A leucine on a β-strand sits at the centre of this site, with a nanobody's CDR loops gathered around it. The target is a pyrrolo-quinoline quinone repeat domain-containing protein from Chloroflexota, possibly just one domain of it. All structures and binding changes here are computed predictions, not experimental observations.

Target sequence: MSGSVYIGSEDFTLRAFDSATGTPLWSYLTGGQVLGGPTATSSAVYFGSNDNNVYALDASTGANLWTVDRQRKWDTFGPENKRDYCR

Starting nanobody: QVQLQESGGGLVQAGGSLRLSCAASEHIDSFLALGWFRQAPGKEREFVAAIVNRSGRTYYADSVKGRFTISRDNAKRTQYLQMSSLKPEDTAVYYCAAMRRPGTILSPEDYNYWGQGTQVTVSS

Here is the predicted structure of the unmutated complex.
Amino acid sequence: MSGSVYIGSEDFTLRAFDSATGTPLWSYLTGGQVLGGPTATSSAVYFGSNDNNVYALDASTGANLWTVDRQRKWDTFGPENKRDYCR
Amino acid sequence: QVQLQESGGGLVQAGGSLRLSCAASEHIDSFLALGWFRQAPGKEREFVAAIVNRSGRTYYADSVKGRFTISRDNAKRTQYLQMSSLKPEDTAVYYCAAMRRPGTILSPEDYNYWGQGTQVTVSS
Repeated sequence: MSGSVYIGSEDFTLRAFDSATGTPLWSYLTGGQVLGGPTATSSAVYFGSNDNNVYALDASTGANLWTVDRQRKWDTFGPENKRDYCR
Repeated sequence: QVQLQESGGGLVQAGGSLRLSCAASEHIDSFLALGWFRQAPGKEREFVAAIVNRSGRTYYADSVKGRFTISRDNAKRTQYLQMSSLKPEDTAVYYCAAMRRPGTILSPEDYNYWGQGTQVTVSS
């Protein structure tokens, strides 16, 4: 693991910090509060927002990898069109 | 279309102060964040300051922390950058910007709307 800490906030952000120093790395602003705990790998961080989306961001830069609408149901896409609602 | 217009730039001596204003053509509470960036001759556009509109949380580049203050007045559709203790290194064209969609606060690529820029020149 890269040694990063990810904190969601009522201020609509997910923020990343270096775990050893506390140095801010990046902040990703969403359209709603980020209250749930994020899930991270060495390359990506995943979290939900009260803007009804699930986000996947690059762990080192905060760049958006993908965004999906949390309210979307799997059955509306069918097996051929299934979208991955990671974490 | 959203339009942003900067004002308040000019020539100032080192140690001096300026206040930049950025008027928006629509209510600024419709944006997720408001920001300022600058570009010195021969350099890339760099982040200066931002404010998250709903929370009021502010972000500053390390080079300007303690000297610059971003604020906004939603009723006037205006954001401000108060610059103090100015240094020759602060000489640049300053741009205001607004973020409408989710994105990284420090990255100019994630801001959707930009002003035309206002020149700030700090003489030694």

Numbering runs sequentially along each chain rather than by an antibody scheme. That leucine is target L29, initially contacted by binder L32, V52, M99 and I105. In CDR3, G103 and I105 form backbone hydrogen bonds with target L29 and S27, while CDR2 reaches toward target D11 and F12.

## T104→I

Predicted affinity rises with T104→I in CDR3. The threonine hydrogen-bonds to the backbone of target G62; isoleucine gives that up and rests against G62 and Y28. Covering the tyrosine with a nonpolar side chain seems worth more here than the polar bond. This variant becomes the running best.

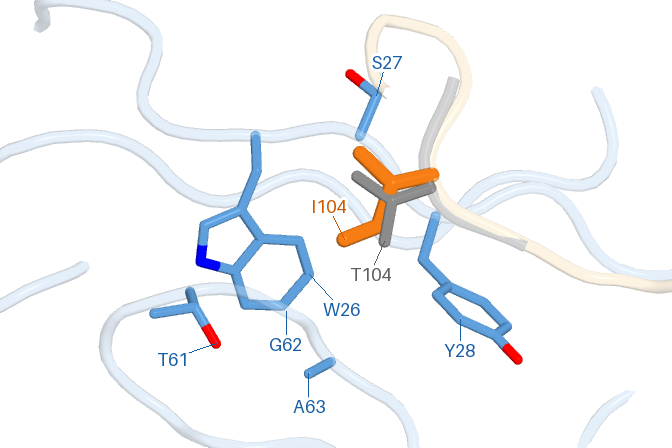
T104→I near target Y28 and G62, with the old side chain gray, the new one orange and target residues blue. Dashes in these pictures mark polar contacts in a single prediction; the text counts only contacts that most of the models share.

## L32→F, R54→M, R57→P, I104→G

Combining L32→F, R54→M, R57→P and I104→G makes predicted affinity fall steeply. No reliable pose emerges, so the new contacts are unknown. The replaced residues touched target L29, F12, D11, and Y28 and G62, respectively, and with so much disturbed no single mutation can be blamed.

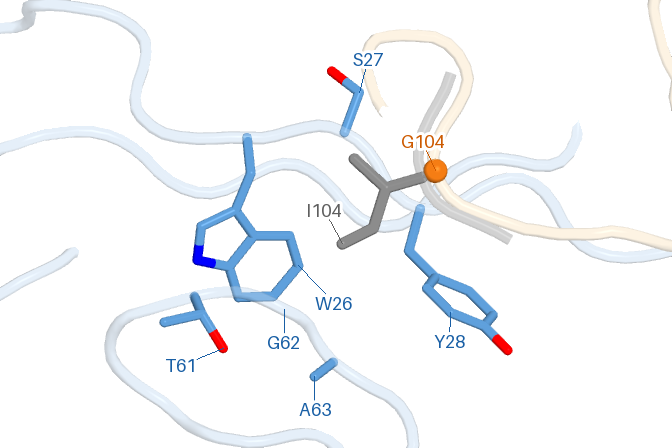
I104→G near target Y28 and G62, with the variant overlaid on the earlier pose.

## L32→Y, R57→D, G103→D, I105→R

With L32→Y, R57→D, G103→D and I105→R, predicted affinity falls far below the running best. The model cannot place this binder with confidence. In the earlier pose, D57 would face like-charged target D11, and D103 and R105 would bring charges beside target L29. Each is a plausible liability, but none is isolated.

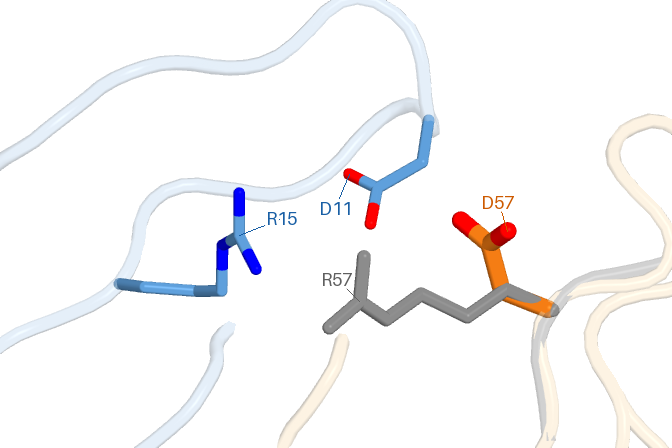
R57→D beside target D11 and R15, with the variant superposed on the earlier pose.

## A33→G

A33→G in CDR1 leaves predicted affinity essentially unchanged. Both residues only graze target L29, so the methyl group probably contributes little. Elsewhere, binder L32 gains target G31 and S55 hydrogen-bonds to the D11 backbone, while I105 loses its side-chain contact with L29. The mutation is not adopted here.

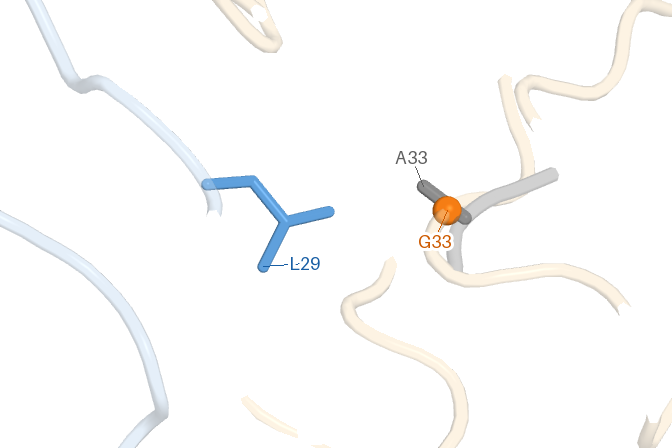
A33→G beside target L29.

## R54→G

Predicted affinity holds steady after R54→G in CDR2. Arginine lies against target F12, which glycine scarcely reaches. Binder S55 gains a hydrogen bond to the target D11 backbone, and I104 loses Y28. The F12 contact appears dispensable, but the running best keeps its arginine.

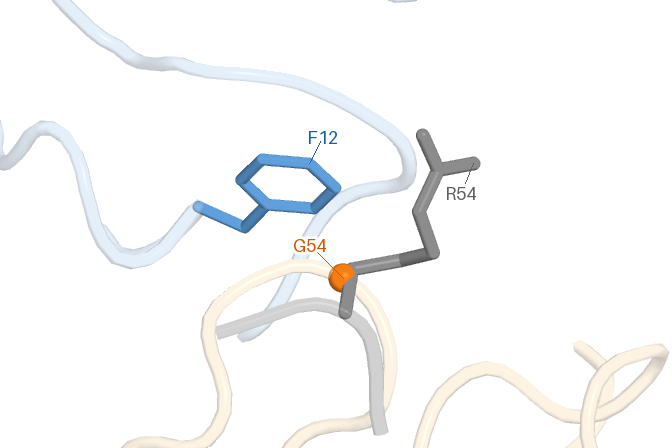
R54→G next to target F12.

## G103→S

G103→S in CDR3 brings a large fall in predicted affinity. The backbone hydrogen bond to target L29 survives, so the contacts do not explain the loss. Perhaps there is little room for a side chain, or the loop needs a backbone conformation that favors glycine.

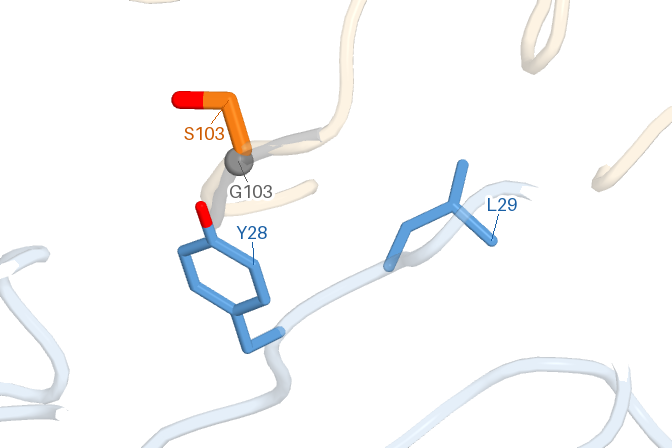
G103→S alongside target Y28 and L29.

## R57→K

R57→K in CDR2 makes little difference to predicted affinity. Lysine loses arginine's packing and salt bridge with target D11 while staying near the like charge of R15. The bridge may be worth little, as is common for exposed ion pairs. R57 stays.

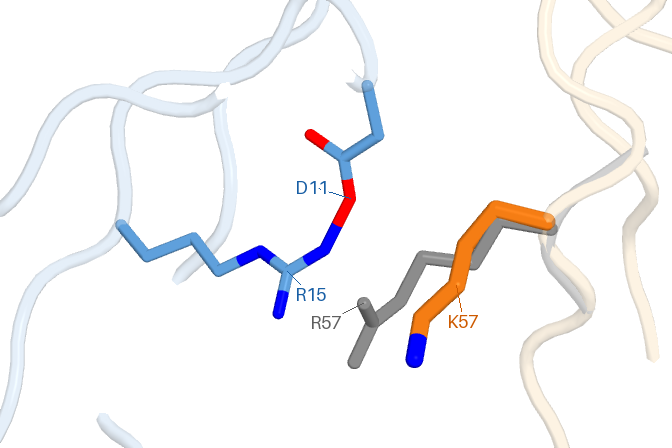
R57→K near target D11 and R15.

## N53→V, S55→A, L106→G

Together, N53→V, S55→A and L106→G raise predicted affinity. Alanine leans on target D11 as serine did, binder positions 53 and 106 make no lasting target contact before or after, and I104 loses target Y28. These contacts do not account for the gain, which might come from how CDR2 and CDR3 are shaped. All three mutations enter the running best.

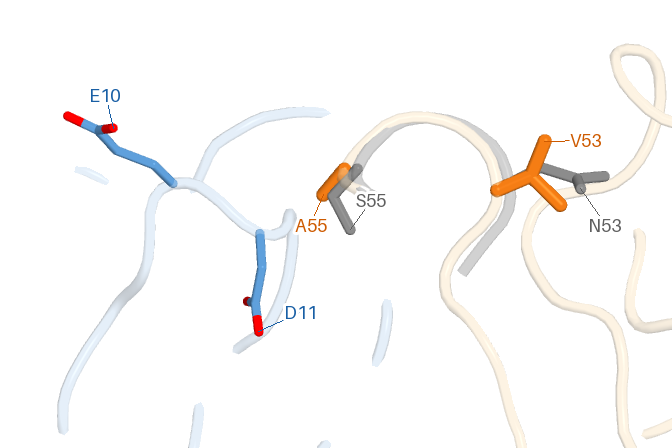
S55→A and N53→V near target E10 and D11.

## L32→I

Predicted affinity falls with L32→I in CDR1. In the running best, leucine touches target L29 and G31; isoleucine keeps only L29. Binder Y59 also loses target S27, although P102 gains a backbone hydrogen bond to Y28. Since the two side chains are similarly hydrophobic, shape is the likely issue, and L32 remains.

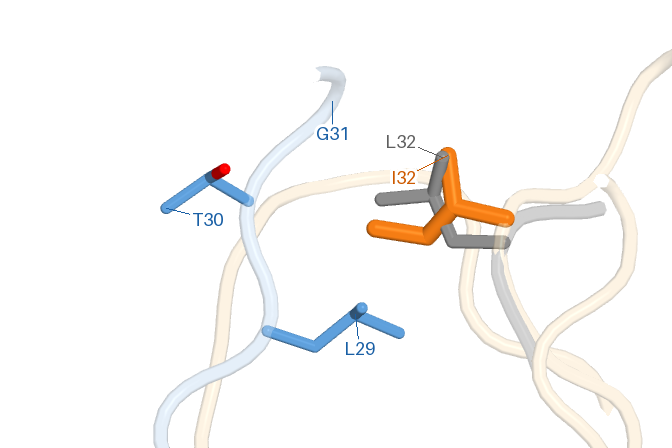
L32→I beside target L29, T30 and G31.

## S30→R, A33→G, V52→I, Y111→W

The set S30→R, A33→G, V52→I and Y111→W produces a rise in predicted affinity. The longer I52 keeps valine's contact with target L29 and adds D11, and binder I104 regains target Y28. Position 33 still just brushes L29, while binder positions 30 and 111 have no persistent target contact either way. Better filling by I52 is plausible, but the credit belongs to the set, which joins the running best.

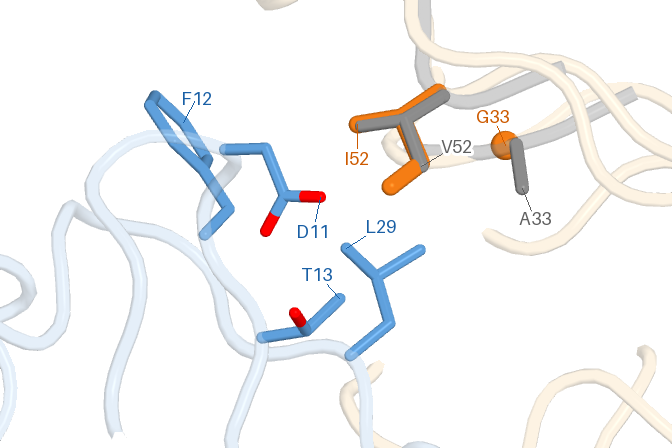
V52→I and A33→G near target D11, F12, T13 and L29.

## M99→G

After M99→G in CDR3, predicted affinity falls. Methionine lies against target L29, whereas glycine makes no sustained contact. The loss probably reflects uncovering part of that leucine, and perhaps a looser loop. M99 is retained.

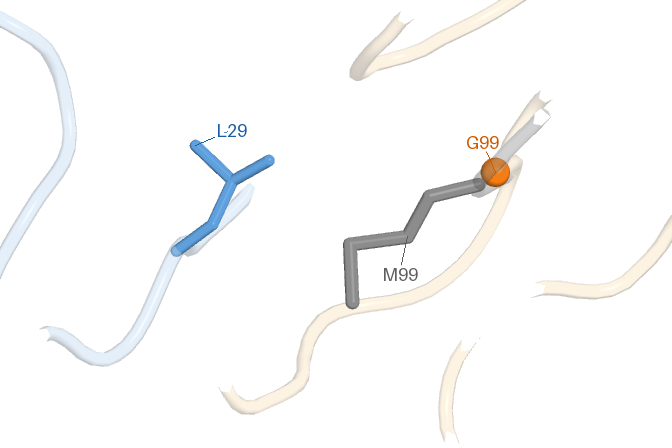
M99→G next to target L29.

## P102→Y

P102→Y in CDR3 causes predicted affinity to fall sharply. Proline nestles among target Y28, T30 and Y55; tyrosine keeps the aromatic neighbours but loses T30. The compact ring likely fits this spot better, and may also hold the backbone in shape for the hydrogen bond from adjacent G103.

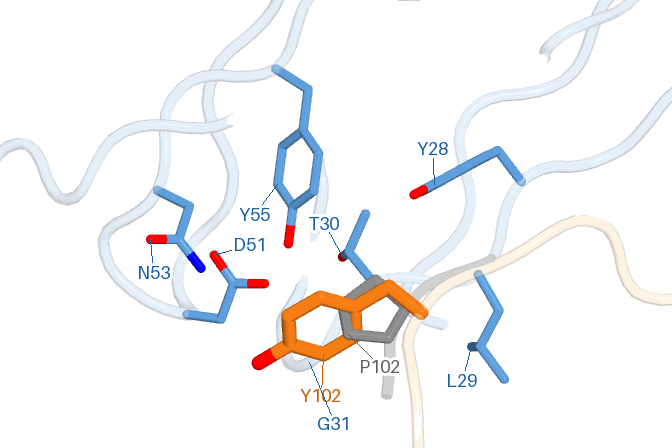
P102→Y among target Y28, T30 and Y55.

## L32→Q

L32→Q lowers predicted affinity. Leucine's firm contacts with target L29 and G31 give way to glancing ones along L29, T30 and G31. A polar amide is presumably a poor partner for L29. Taken with the isoleucine result, this suggests that both nonpolar character and shape matter.

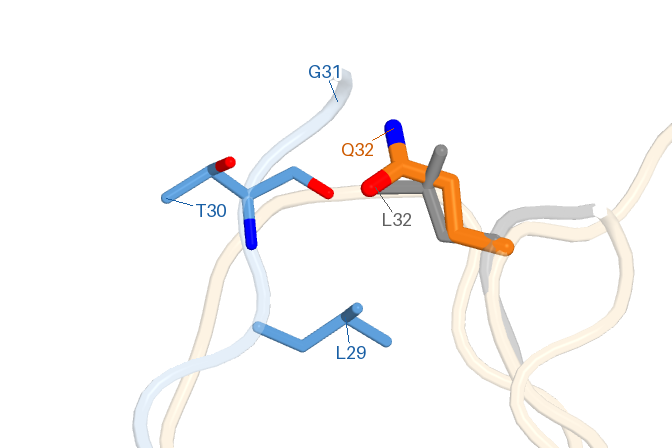
L32→Q beside target L29, T30 and G31.

## P102→L

Predicted affinity falls a long way with P102→L. No dependable pose remains to show what replaces proline's contacts with target Y28, T30 and Y55. Since aliphatic and aromatic replacements both fare badly, proline's geometry probably matters more than hydrophobicity alone.

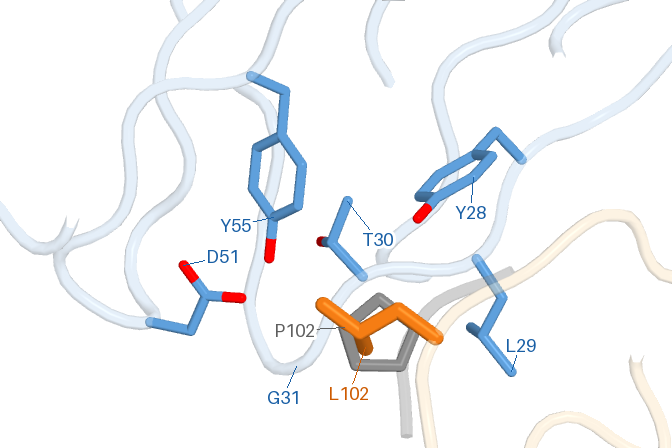
P102→L near target Y28, T30 and Y55.

## L32→V, Y59→L, G103→D

For L32→V, Y59→L and G103→D together, the fall in predicted affinity is large. The binding pose is too uncertain to read. The original residues met target L29 and G31, S27, and the L29 backbone, respectively. G103→D is a suspect, given that even serine was costly there, but the other mutations may contribute.

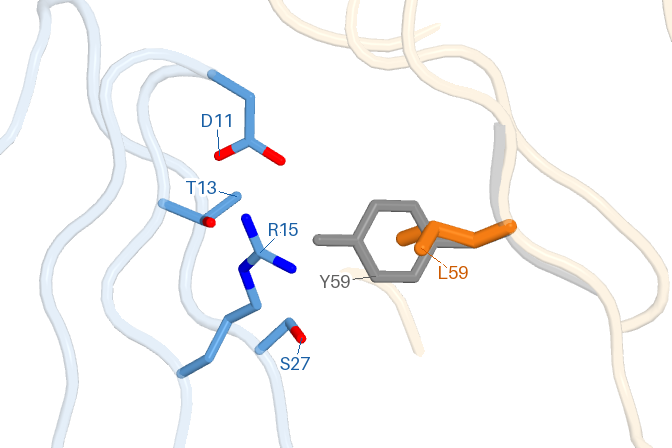
Y59→L near target T13 and S27, with the variant overlaid on the earlier pose.

## I52→A, R54→S, Y59→W, I104→T

Predicted affinity stays about level with I52→A, R54→S, Y59→W and I104→T. A52 keeps target L29 but loses D11, and S54 still touches F12. T104 trades packing against target Y28 and G62 for the hydrogen bond to the G62 backbone. W59 keeps the S27 contact, adds a hydrogen bond to it and reaches T13, while binder I105 also settles against S27. Gains may be offsetting losses, and the running best stands.

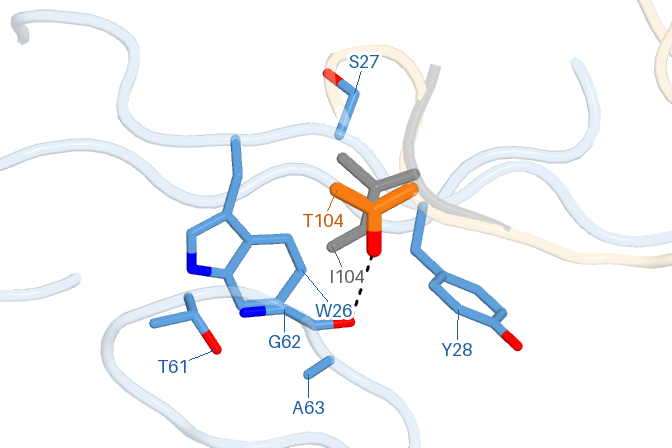
I104→T near target Y28 and G62.

## The resulting design

The best design overall carries S30→R, A33→G, V52→I, N53→V, S55→A, T104→I, L106→G and Y111→W. Its predicted affinity is far above that of the start, and its interface is modelled with confidence.

Final sequence: QVQLQESGGGLVQAGGSLRLSCAASEHIDRFLGLGWFRQAPGKEREFVAAIIVRAGRTYYADSVKGRFTISRDNAKRTQYLQMSSLKPEDTAVYYCAAMRRPGIIGSPEDWNYWGQGTQVTVSS

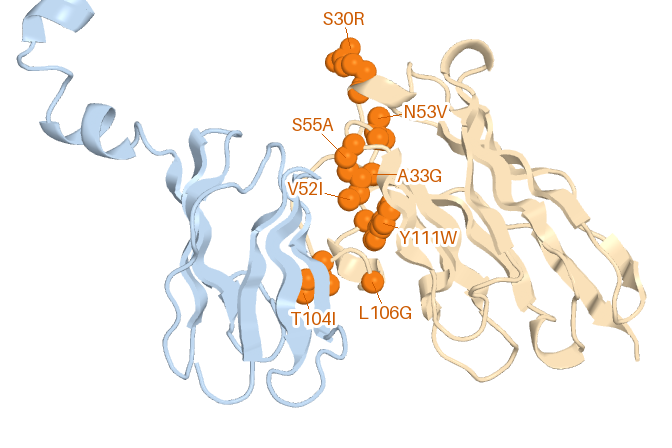
The whole final complex, with the target pale blue, the binder pale orange and side chains that differ from the start as orange spheres.

## What this target wants

The predictions favor a CDR3 that hydrogen-bonds along the target strand at S27 and L29, through the backbones of binder I105 and G103. They favor glycine at 103, proline at 102 against target Y28, T30 and Y55, and isoleucine over threonine at 104. Around target L29 they favor nonpolar cover from binder L32 and M99, joined by I52 and I105, which were never changed alone.

The CDR2 edge looks more forgiving: losing R54's contact with target F12 or R57's salt bridge with D11 costs little predicted affinity. The changes to avoid are adding a side chain at binder position 103, replacing P102 with something bulkier, putting a β-branched or polar residue at 32, and stripping away the side chain of M99.